# Side-chain swaps in a nanobody against an archease protein

The target is an archease domain-containing protein from Candidatus Kaiserbacteria.

Target sequence: MSYSFHEHTADVRMHVESKSFPALFRQSLLGVFEFLRPIALPPKVEHTIDVRSPDSSALLVDFLNEALSQALANKETYDSVQFLSLHSGALRAKLRGHRISSFGEDIKAITYHEAKVQQDEKGVWHAHIVFDI

Starting nanobody, numbered sequentially rather than by an antibody scheme: QVQLQESGGGSVQAGGSLKLSCAASGRTLSNYSVGWFRQAPGQDREFVATILLNGITIYADSVKGRFTISRDNAKNTGYLQMNSLKPEDTAVYYCAATPALRGRISSNKRYWGQGTQVTVSS

Modelled complex:
């Protein structure tokens, strides 16, 4: 019998496609919070956030980490976002959602590792984001 | 509630391919995220892949570039295409369905199939 230490996968990868830059950010947010499997409670919440980053790939990572940080600190999930402004290196947004009792999954961090935001020849936006779980 | 039945497992040599199917009954999958998990003997069940309602796919890093998750809502079936299989992929593979009400009110309840064995020999 051979028996090795079984390691859980430390990373997962999310791939998002969308028709617009704002929709790419919105869909990425929804993917993160659906992955977390929140048990939402009735009280609604809203937060305004400001994020600045060197480029669009970093901006998406920083946006998702800010949302994740807010959600963990306040015990909240987010199911919508309104962009007050969104550019390749900066955004201001309102996050909306609910208080939670718990998450069914855990995300330690949204990483910069191999993070990529790009638009293909057909005008479709792509994001590749790695979670550390 | 929703009932899930996996098929398509079996034995294959390293480098080979298999396609798993997850047929759902009782409820339509169109309101569920579909996922695949696997469990080797003596190990915890581990995440492999999920496809969300909006079509976003999420994969464990260990299967990146080799596995592709998909769904066919008309056939009420989820799929996992597994290419470039390695002996480390040997496990019982479970399909899972999670209700996804667009994030407003969700349940942590996950519905499981009975599993299908995948064995990859070197």
């Amino acid at each position: 019998m051979s028996y090795s230490f079984h390691e859980h996968t430390a990373d997962v990868r999310m791939h998002v496609e969308s028709k617009s830059f704002p929709a790419l950010f919105r869909q990425s947010l929804l993917g993160v919070f659906e992955f977390l499997r929140p048990i939402a409670l009735p009280p609604k919440v809203e937060h305004t956030i400001d994020v600045r980053s060197p480029d669009s790939s970093a901006l998406l990572v920083d946006f998702l980490n800010e949302a994740l940080s807010q959600a963990l600190a306040n015990k909240e999930t987010y199911d919508s976002v309104q962009f007050l402004s969104l550019h390749s290196g900066a955004l201001r947004a309102k996050l909306r959602g609910h208080r939670i009792s718990s998450f069914g999954e855990d995300i330690k961090a949204i990483t910069y590792h191999e993070a990529k935001v790009q638009q293909d020849e057909k005008g479709v936006w792509h994001a590749h984001i790695v979670f550390d779980i | 509630q929703v009932q899930l039945q996996e098929s398509g497992g079996g034995s294959v040599q390293a480098g080979g391919s298999l396609k798993l199917s997850c047929a759902a009954s009782g409820r339509t999958l169109s309101n569920y995220s579909v996922g695949w998990f696997r469990q080797a003997p003596g190990q915890d069940r581990e995440f492999v892949a999920t496809i969300l309602l909006n079509g976003i796919t999420i994969y464990a890093d260990s299967v990146k570039g080799r596995f592709t998750i998909s769904r066919d809502n008309a056939k009420n079936t989820g799929y996992l295409q597994m290419n470039s299989l390695k002996p480390e992929d040997t496990a019982v593979y479970y399909c899972a369905a999670t209700p996804a009400l667009r994030g407003r009110i969700s349940s942590n309840k996950r519905y499981w199939g009975q599993g299908t064995q995948v064995t990859v020999s070197s």

All structures and binding changes described here are computed predictions, not measurements.

## Design 1

Problem: The starting nanobody is the first template, and it has no reliable pose on the target. What does swapping I to F at position 56, in CDR2, do?

Solution: Predicted affinity falls, so the template stays. The pose remains uncertain, leaving no contacts to explain the result.

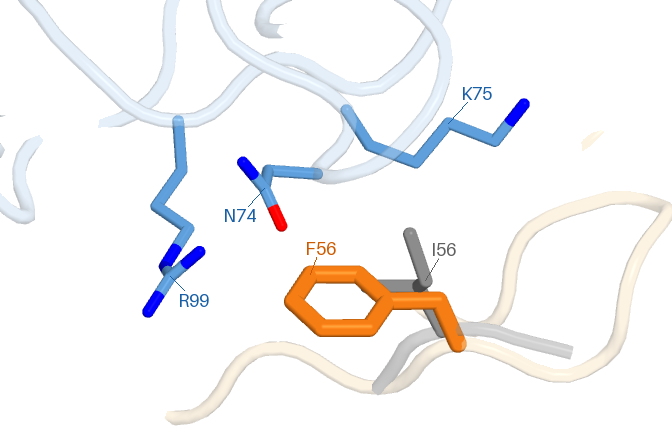
I to F at position 56 near target N74, K75 and R99, with the old binder overlaid on the new pose (old side chain gray, new orange, target blue). In every panel, a dashed line is a polar contact in that particular model; the discussion ignores those that don't recur across predictions.

## Design 2

Problem: Binder N108, in CDR3, has no identifiable partner. What follows from N to E at position 108?

Solution: Predicted affinity is about the same, and the swap is dropped. With the added negative charge, the binder still cannot be placed reliably.

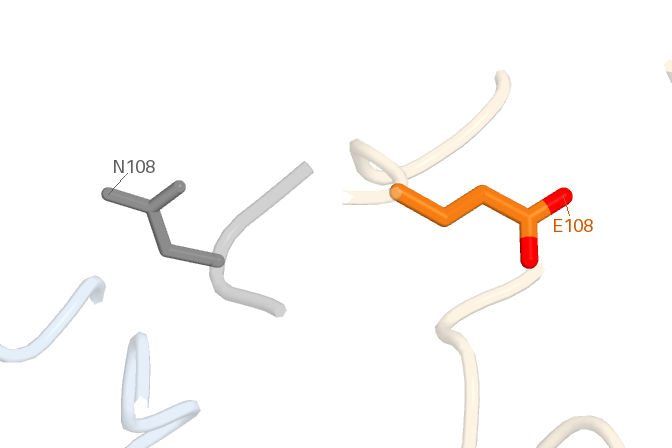
N to E at position 108, with the old binder overlaid on the new pose and no target residue close enough to draw.

## Design 3

Problem: What about I to Y at position 56 in CDR2 and R to H at position 102 in CDR3, both without known contacts?

Solution: The design is predicted to bind more weakly and is set aside. Its placement is unresolved, so the cause is unclear.

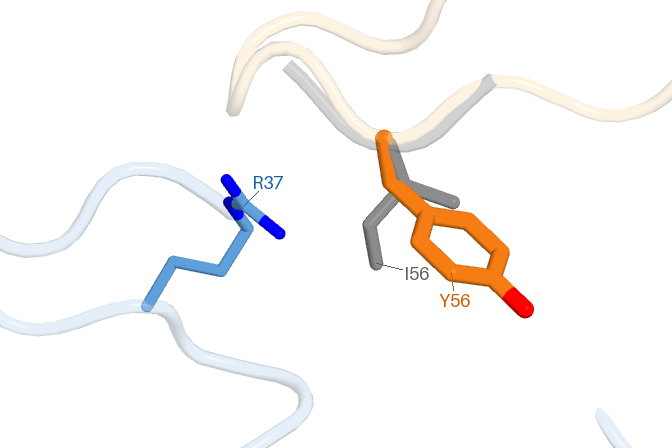
I to Y at position 56 near target R37, with the old binder overlaid on the new pose.

## Design 4

Problem: Two adjacent CDR2 leucines have no assignable partners. How does the binder fare with L to H at both positions 52 and 53?

Solution: Predicted affinity falls, and the leucines stay. Histidine is more polar, but no dependable pose shows whether that matters.

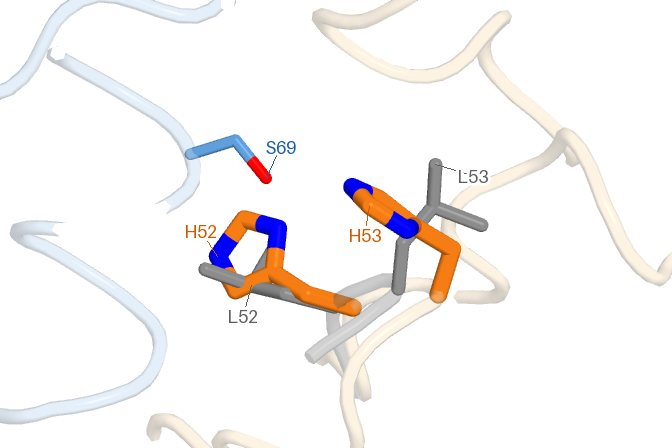
L to H at positions 52 and 53 near target S69, with the old binder overlaid on the new pose.

## Design 5

Problem: Binder T57 in CDR2 and S106 in CDR3 also lack defined contacts. What comes of T to L at position 57 and S to G at position 106?

Solution: Predicted affinity rises sharply, making this the template. A credible pose appears, with binder L57 hydrogen-bonded backbone to backbone with target strand residue H15, and binder G106 grazing target I39 and A40. Leucine may suit the strand's surface while glycine lets CDR3 approach, but their effects cannot be separated.

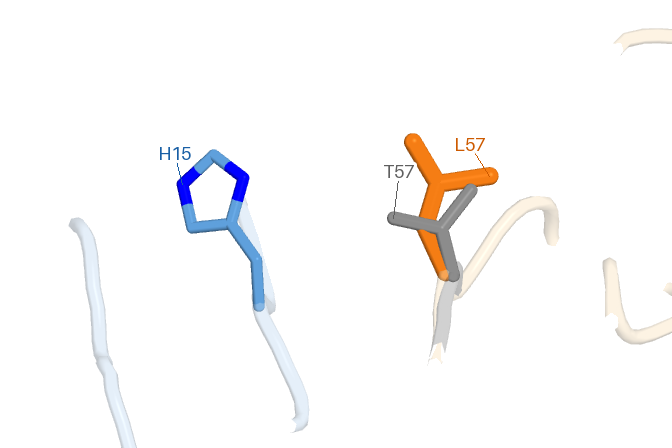
T to L at position 57 beside target H15.

## Design 6

Problem: In CDR3, I105 rests against target A40, L41, P42 and H98, while binder N108 contacts target R37 and forms a backbone hydrogen bond to it. What do I to V at position 105 and N to G at position 108 do?

Solution: Predicted affinity holds roughly steady, and the template stays. Binder V105 keeps target L41 and P42, and the glycine preserves the backbone bond. Binder S107 now meets target I39, perhaps offsetting the lost packing.

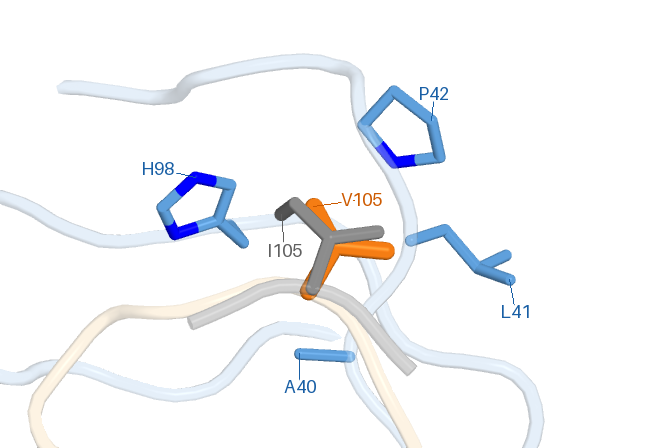
I to V at position 105 with target A40, L41, P42 and H98.

## Design 7

Problem: In CDR3, R102 lies against target helix residue L30 and forms a salt bridge with target E34, while binder S107 has no lasting contact. What happens with R to G at position 102 and S to A at position 107?

Solution: This design is predicted to bind more weakly and is dropped. The glycine makes no stable contact, and the alanine only brushes target I39. Losing arginine's charge pairing and packing is the likely cost.

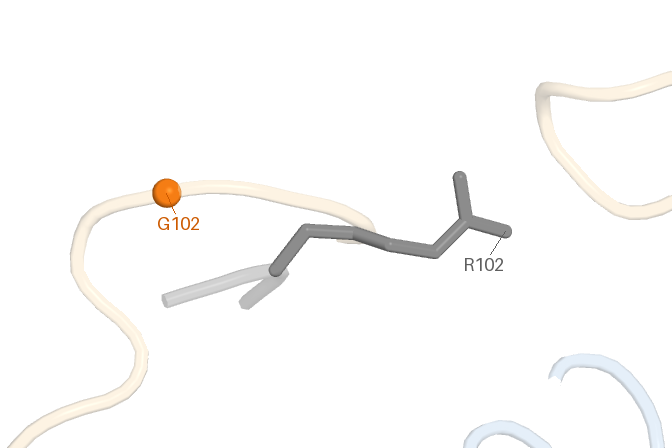
R to G at position 102, with the old binder overlaid on the new pose and no target residue within drawing range.

## Design 8

Problem: In CDR2, L52 sits against target G31 and E34, while binder I105 meets target A40, L41, P42 and H98. What about L to K at position 52 with I to N at position 105?

Solution: Predicted affinity falls steeply, so neither swap is kept. The pose becomes unreliable, plausibly because charged and polar groups are costly to bury where hydrocarbon side chains fit.

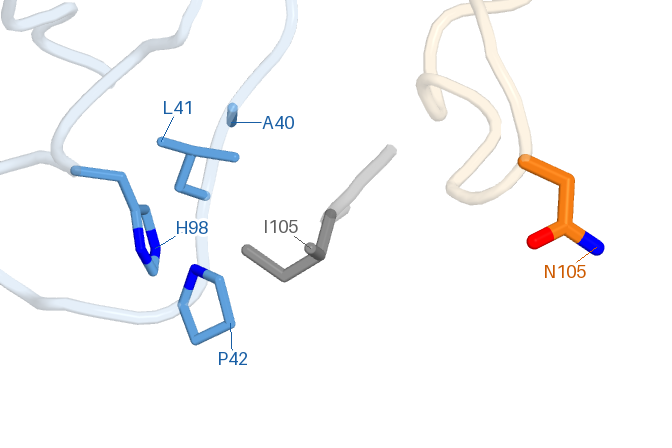
I to N at position 105, overlaid on the earlier pose with target A40, L41, P42 and H98.

## Design 9

Problem: In CDR2, I58 nestles among target V12, M14 and F35. What does I to D at position 58 do?

Solution: The binder is predicted to bind far more weakly, and the template stays. This swap alone erases the defined pose. Aspartate would probably have to shed water to enter this hydrophobic patch between strand and helix, with little in return.

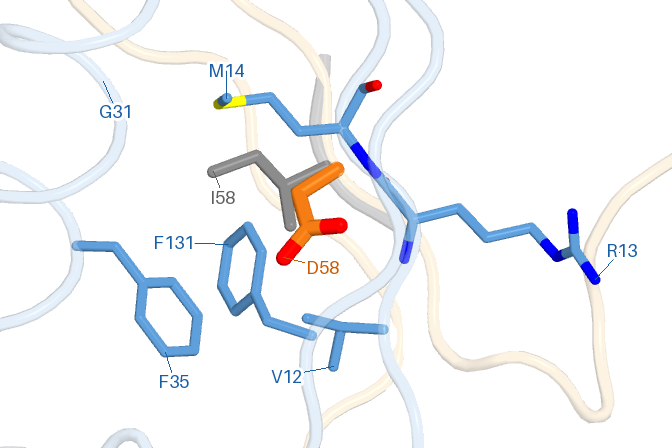
I to D at position 58, overlaid on the earlier pose with target residues including V12, M14 and F35.

## Design 10

Problem: Binder G55, in CDR2, makes no consistent target contact. What follows from G to N at position 55?

Solution: Predicted affinity rises greatly, and this becomes the template. The asparagine only skims target H15, but binder N54 and I56 gain packing against target Q27 and G31, respectively. Binder S33 loses its hydrogen bond to target E34. The benefit seems indirect, perhaps from CDR2 settling closer to the helix.

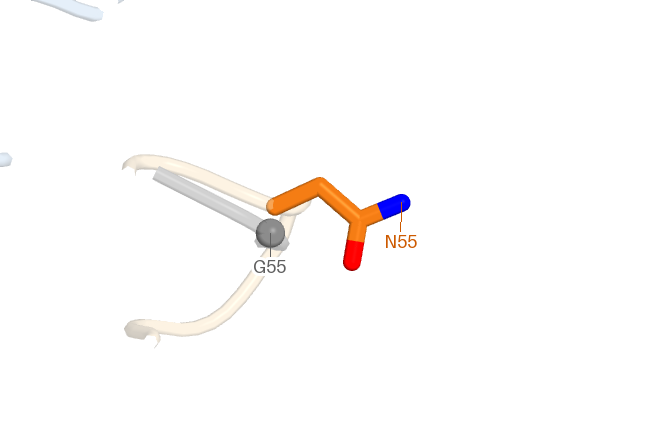
G to N at position 55, with no target residue near enough to show.

## Design 11

Problem: Binder L57 pairs with the backbone of target H15, and binder I105 contacts target A40, L41, P42 and H98. How do L to T at position 57 and I to V at position 105 fare?

Solution: Predicted affinity falls, leaving the template unchanged. Threonine keeps the backbone bond, valine loses target A40 and H98, and binder K64 gains a salt bridge with target E114. Valine is tolerated in design 6, which points tentatively to the smaller, more polar threonine as the cause.

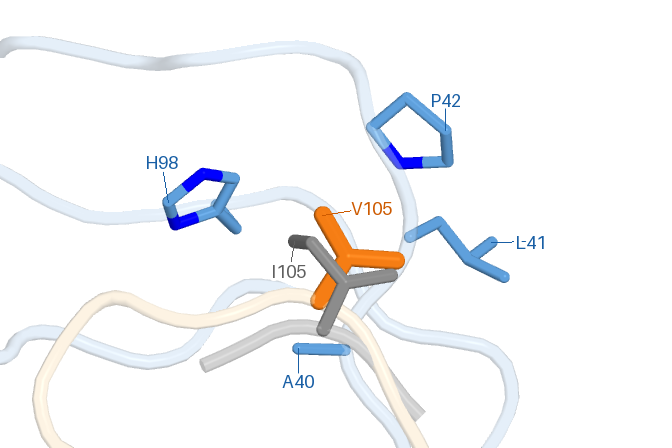
I to V at position 105 beside target A40, L41, P42 and H98.

## Design 12

Problem: Binder N108 lies against target loop residues R37 and I39, and hydrogen-bonds with that arginine through both its own backbone and the arginine's. What does N to Y at position 108 do?

Solution: The design is predicted to bind much more weakly and is discarded. Tyrosine trades those contacts for packing against target P38, and binder I105 loses target A40. Compact asparagine probably fits a bonding geometry that the ring cannot. Design 2 may tolerate glutamate because that interface has not formed there.

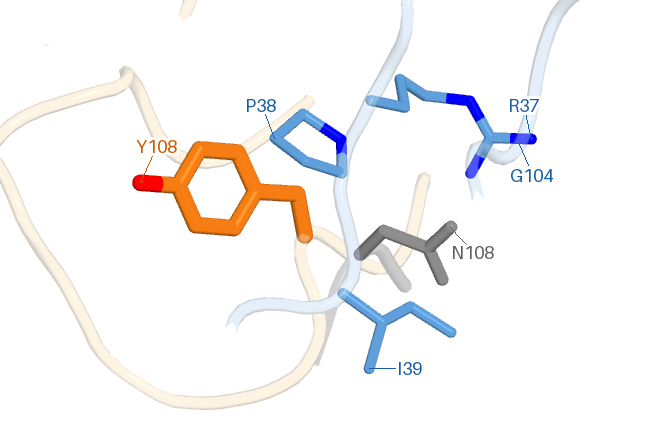
N to Y at position 108 with target R37, P38, I39 and G104.

## Design 13

Problem: Binder R102 contacts target L30 and pairs with target E34. In the same loop, R110 forms a salt bridge with target E105 but presses against the like-charged target R37. What comes of R to N at position 102 and R to E at position 110?

Solution: Predicted affinity falls sharply, so both arginines stay. Binder E110 gains a salt bridge with target R37, but both earlier bridges vanish, and binder N102 merely grazes target D79. Binder N108 also loses its bonds and packing with target R37. These losses apparently outweigh the new charge pair.

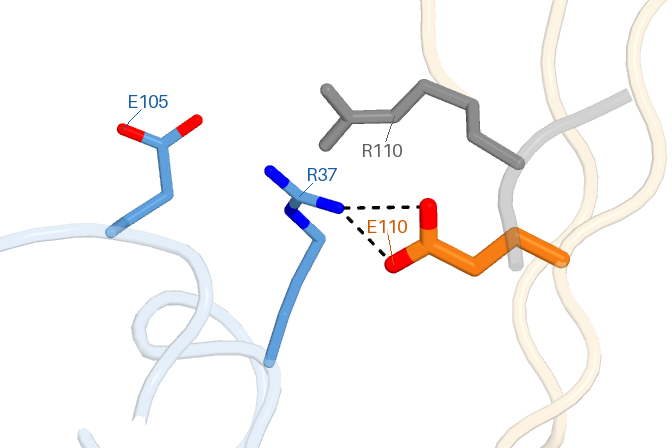
R to E at position 110 with target R37 and E105.

## Design 14

Problem: In CDR2, L57 and Y59 bond backbone to backbone with target H15 and R13, respectively. What about L to S at position 57 and Y to N at position 59?

Solution: This variant is predicted to bind more weakly and is not kept. Both backbone bonds survive, but binder R102 loses its salt bridge with target E34. The larger side chains may help position the binder, though the local contacts do not show how.

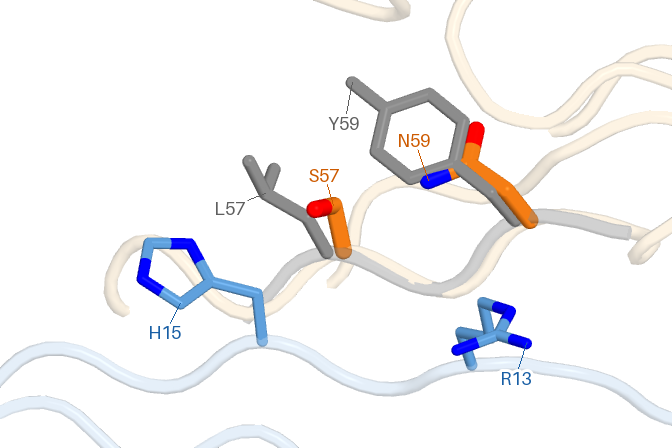
L to S at position 57 and Y to N at position 59 with target R13 and H15.

## Design 15

Problem: Binder I56 fits among target M14, V16, Q27 and G31, while binder G106 shares a backbone hydrogen bond with target A40. What happens with I to Q at position 56 and G to W at position 106?

Solution: Predicted affinity falls a long way, and the template stands. No trustworthy pose remains. Glutamine may be too polar for its site, tryptophan may crowd the backbone pairing, or both.

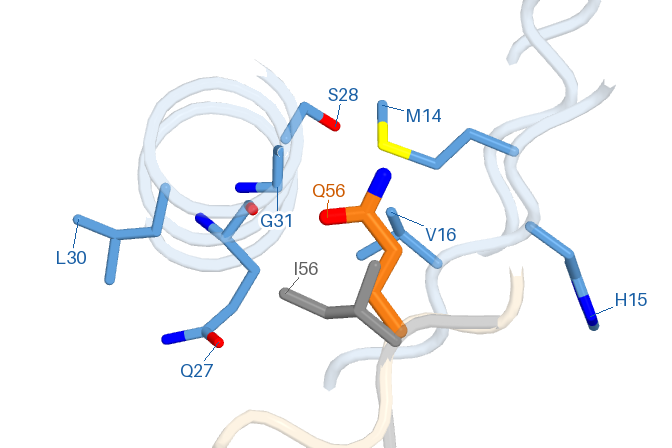
I to Q at position 56, overlaid on the earlier pose with target residues including M14, V16, Q27 and G31.

## Design 16

Problem: Binder L57 meets target H15 through its backbone, and binder I105 touches target A40, L41, P42 and H98. What do L to F at position 57 and I to A at position 105 do?

Solution: The design is predicted to bind more tightly and becomes the template. Phenylalanine keeps the backbone bond and adds packing against target H15 and E17, while alanine retains target L41 and P42. Binder N55 now hydrogen-bonds to target Q27 and the backbone of target E17, as binder N54 releases that glutamine. The ring's broader cover of the strand is a plausible cause, although neither swap is tested alone.

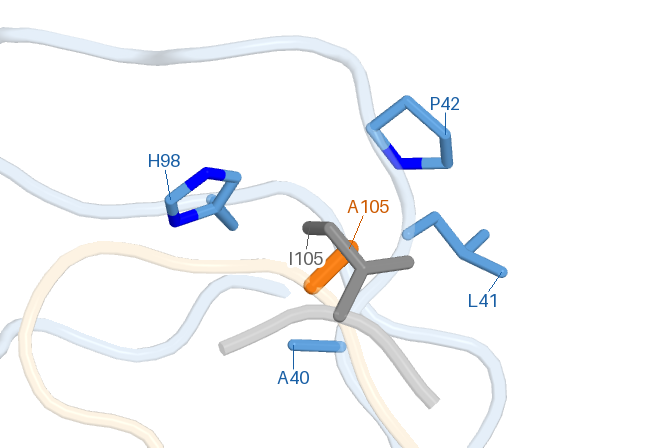
I to A at position 105 with target A40, L41, P42 and H98.

## Design 17

Problem: Binder L52 leans on target E34, and binder I58 contacts target V12, M14 and F35. How do L to G at position 52 and I to L at position 58 fare?

Solution: Predicted affinity falls heavily, so the template stays. Binder L58 keeps the hydrophobic contacts and adds target F131, but the glycine scarcely reaches target E34. Binder N55 loses hydrogen bonds to target E17 and Q27, binder N54 re-engages that glutamine, and binder T98 loses target R37. Either the gap at 52 or the altered branching at 58 could shift the loops.

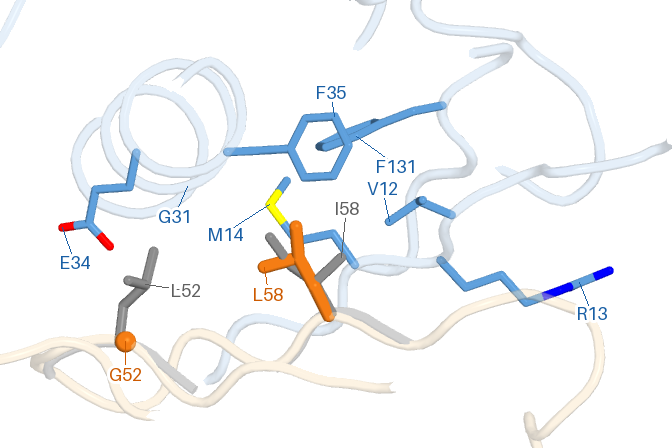
L to G at position 52 and I to L at position 58 with target residues including V12, M14, E34, F35 and F131.

## What this target wants from a binder

Design 16 is the best overall and is predicted to bind far more tightly than the start. It carries G to N at position 55, T to F at position 57, I to A at position 105 and S to G at position 106.

Final sequence: QVQLQESGGGSVQAGGSLKLSCAASGRTLSNYSVGWFRQAPGQDREFVATILLNNIFIYADSVKGRFTISRDNAKNTGYLQMNSLKPEDTAVYYCAATPALRGRAGSNKRYWGQGTQVTVSS

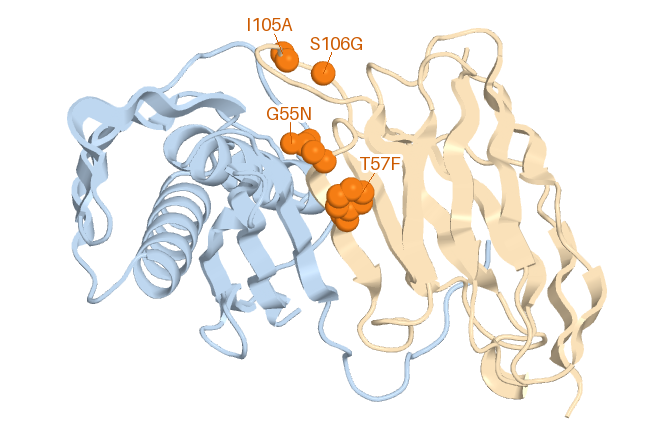
The whole final complex, with the target pale blue, the binder pale orange and side chains that differ from the start as orange spheres.

The predictions favor a CDR2 that pairs along the target strand. Binder N55, F57 and Y59, followed by framework D61, bond backbone to backbone with target E17, H15, R13 and D11, respectively. Asparagine is favored at 55, and apparently a large hydrophobic side chain at 57. Binder I56 and I58, with framework F47, cover the nonpolar surface around target V12, M14, V16 and F35, while binder L52 rests on the helix.

In CDR3, the predictions favor glycine at 106 beside target A40, asparagine at 108 to bond with target R37, and arginine at 110 to pair with target E105. A small nonpolar residue suffices at 105. Arginine also seems worth keeping at 102, although its salt bridge is not among the final contacts.

The clearest swaps to avoid are aspartate at 58 and tyrosine at 108, each of which sharply lowers predicted affinity alone. Paired swaps also caution against polar residues at 56, 57 and 105, bulk at 106, and replacing binder L52, Y59 or either of those arginines.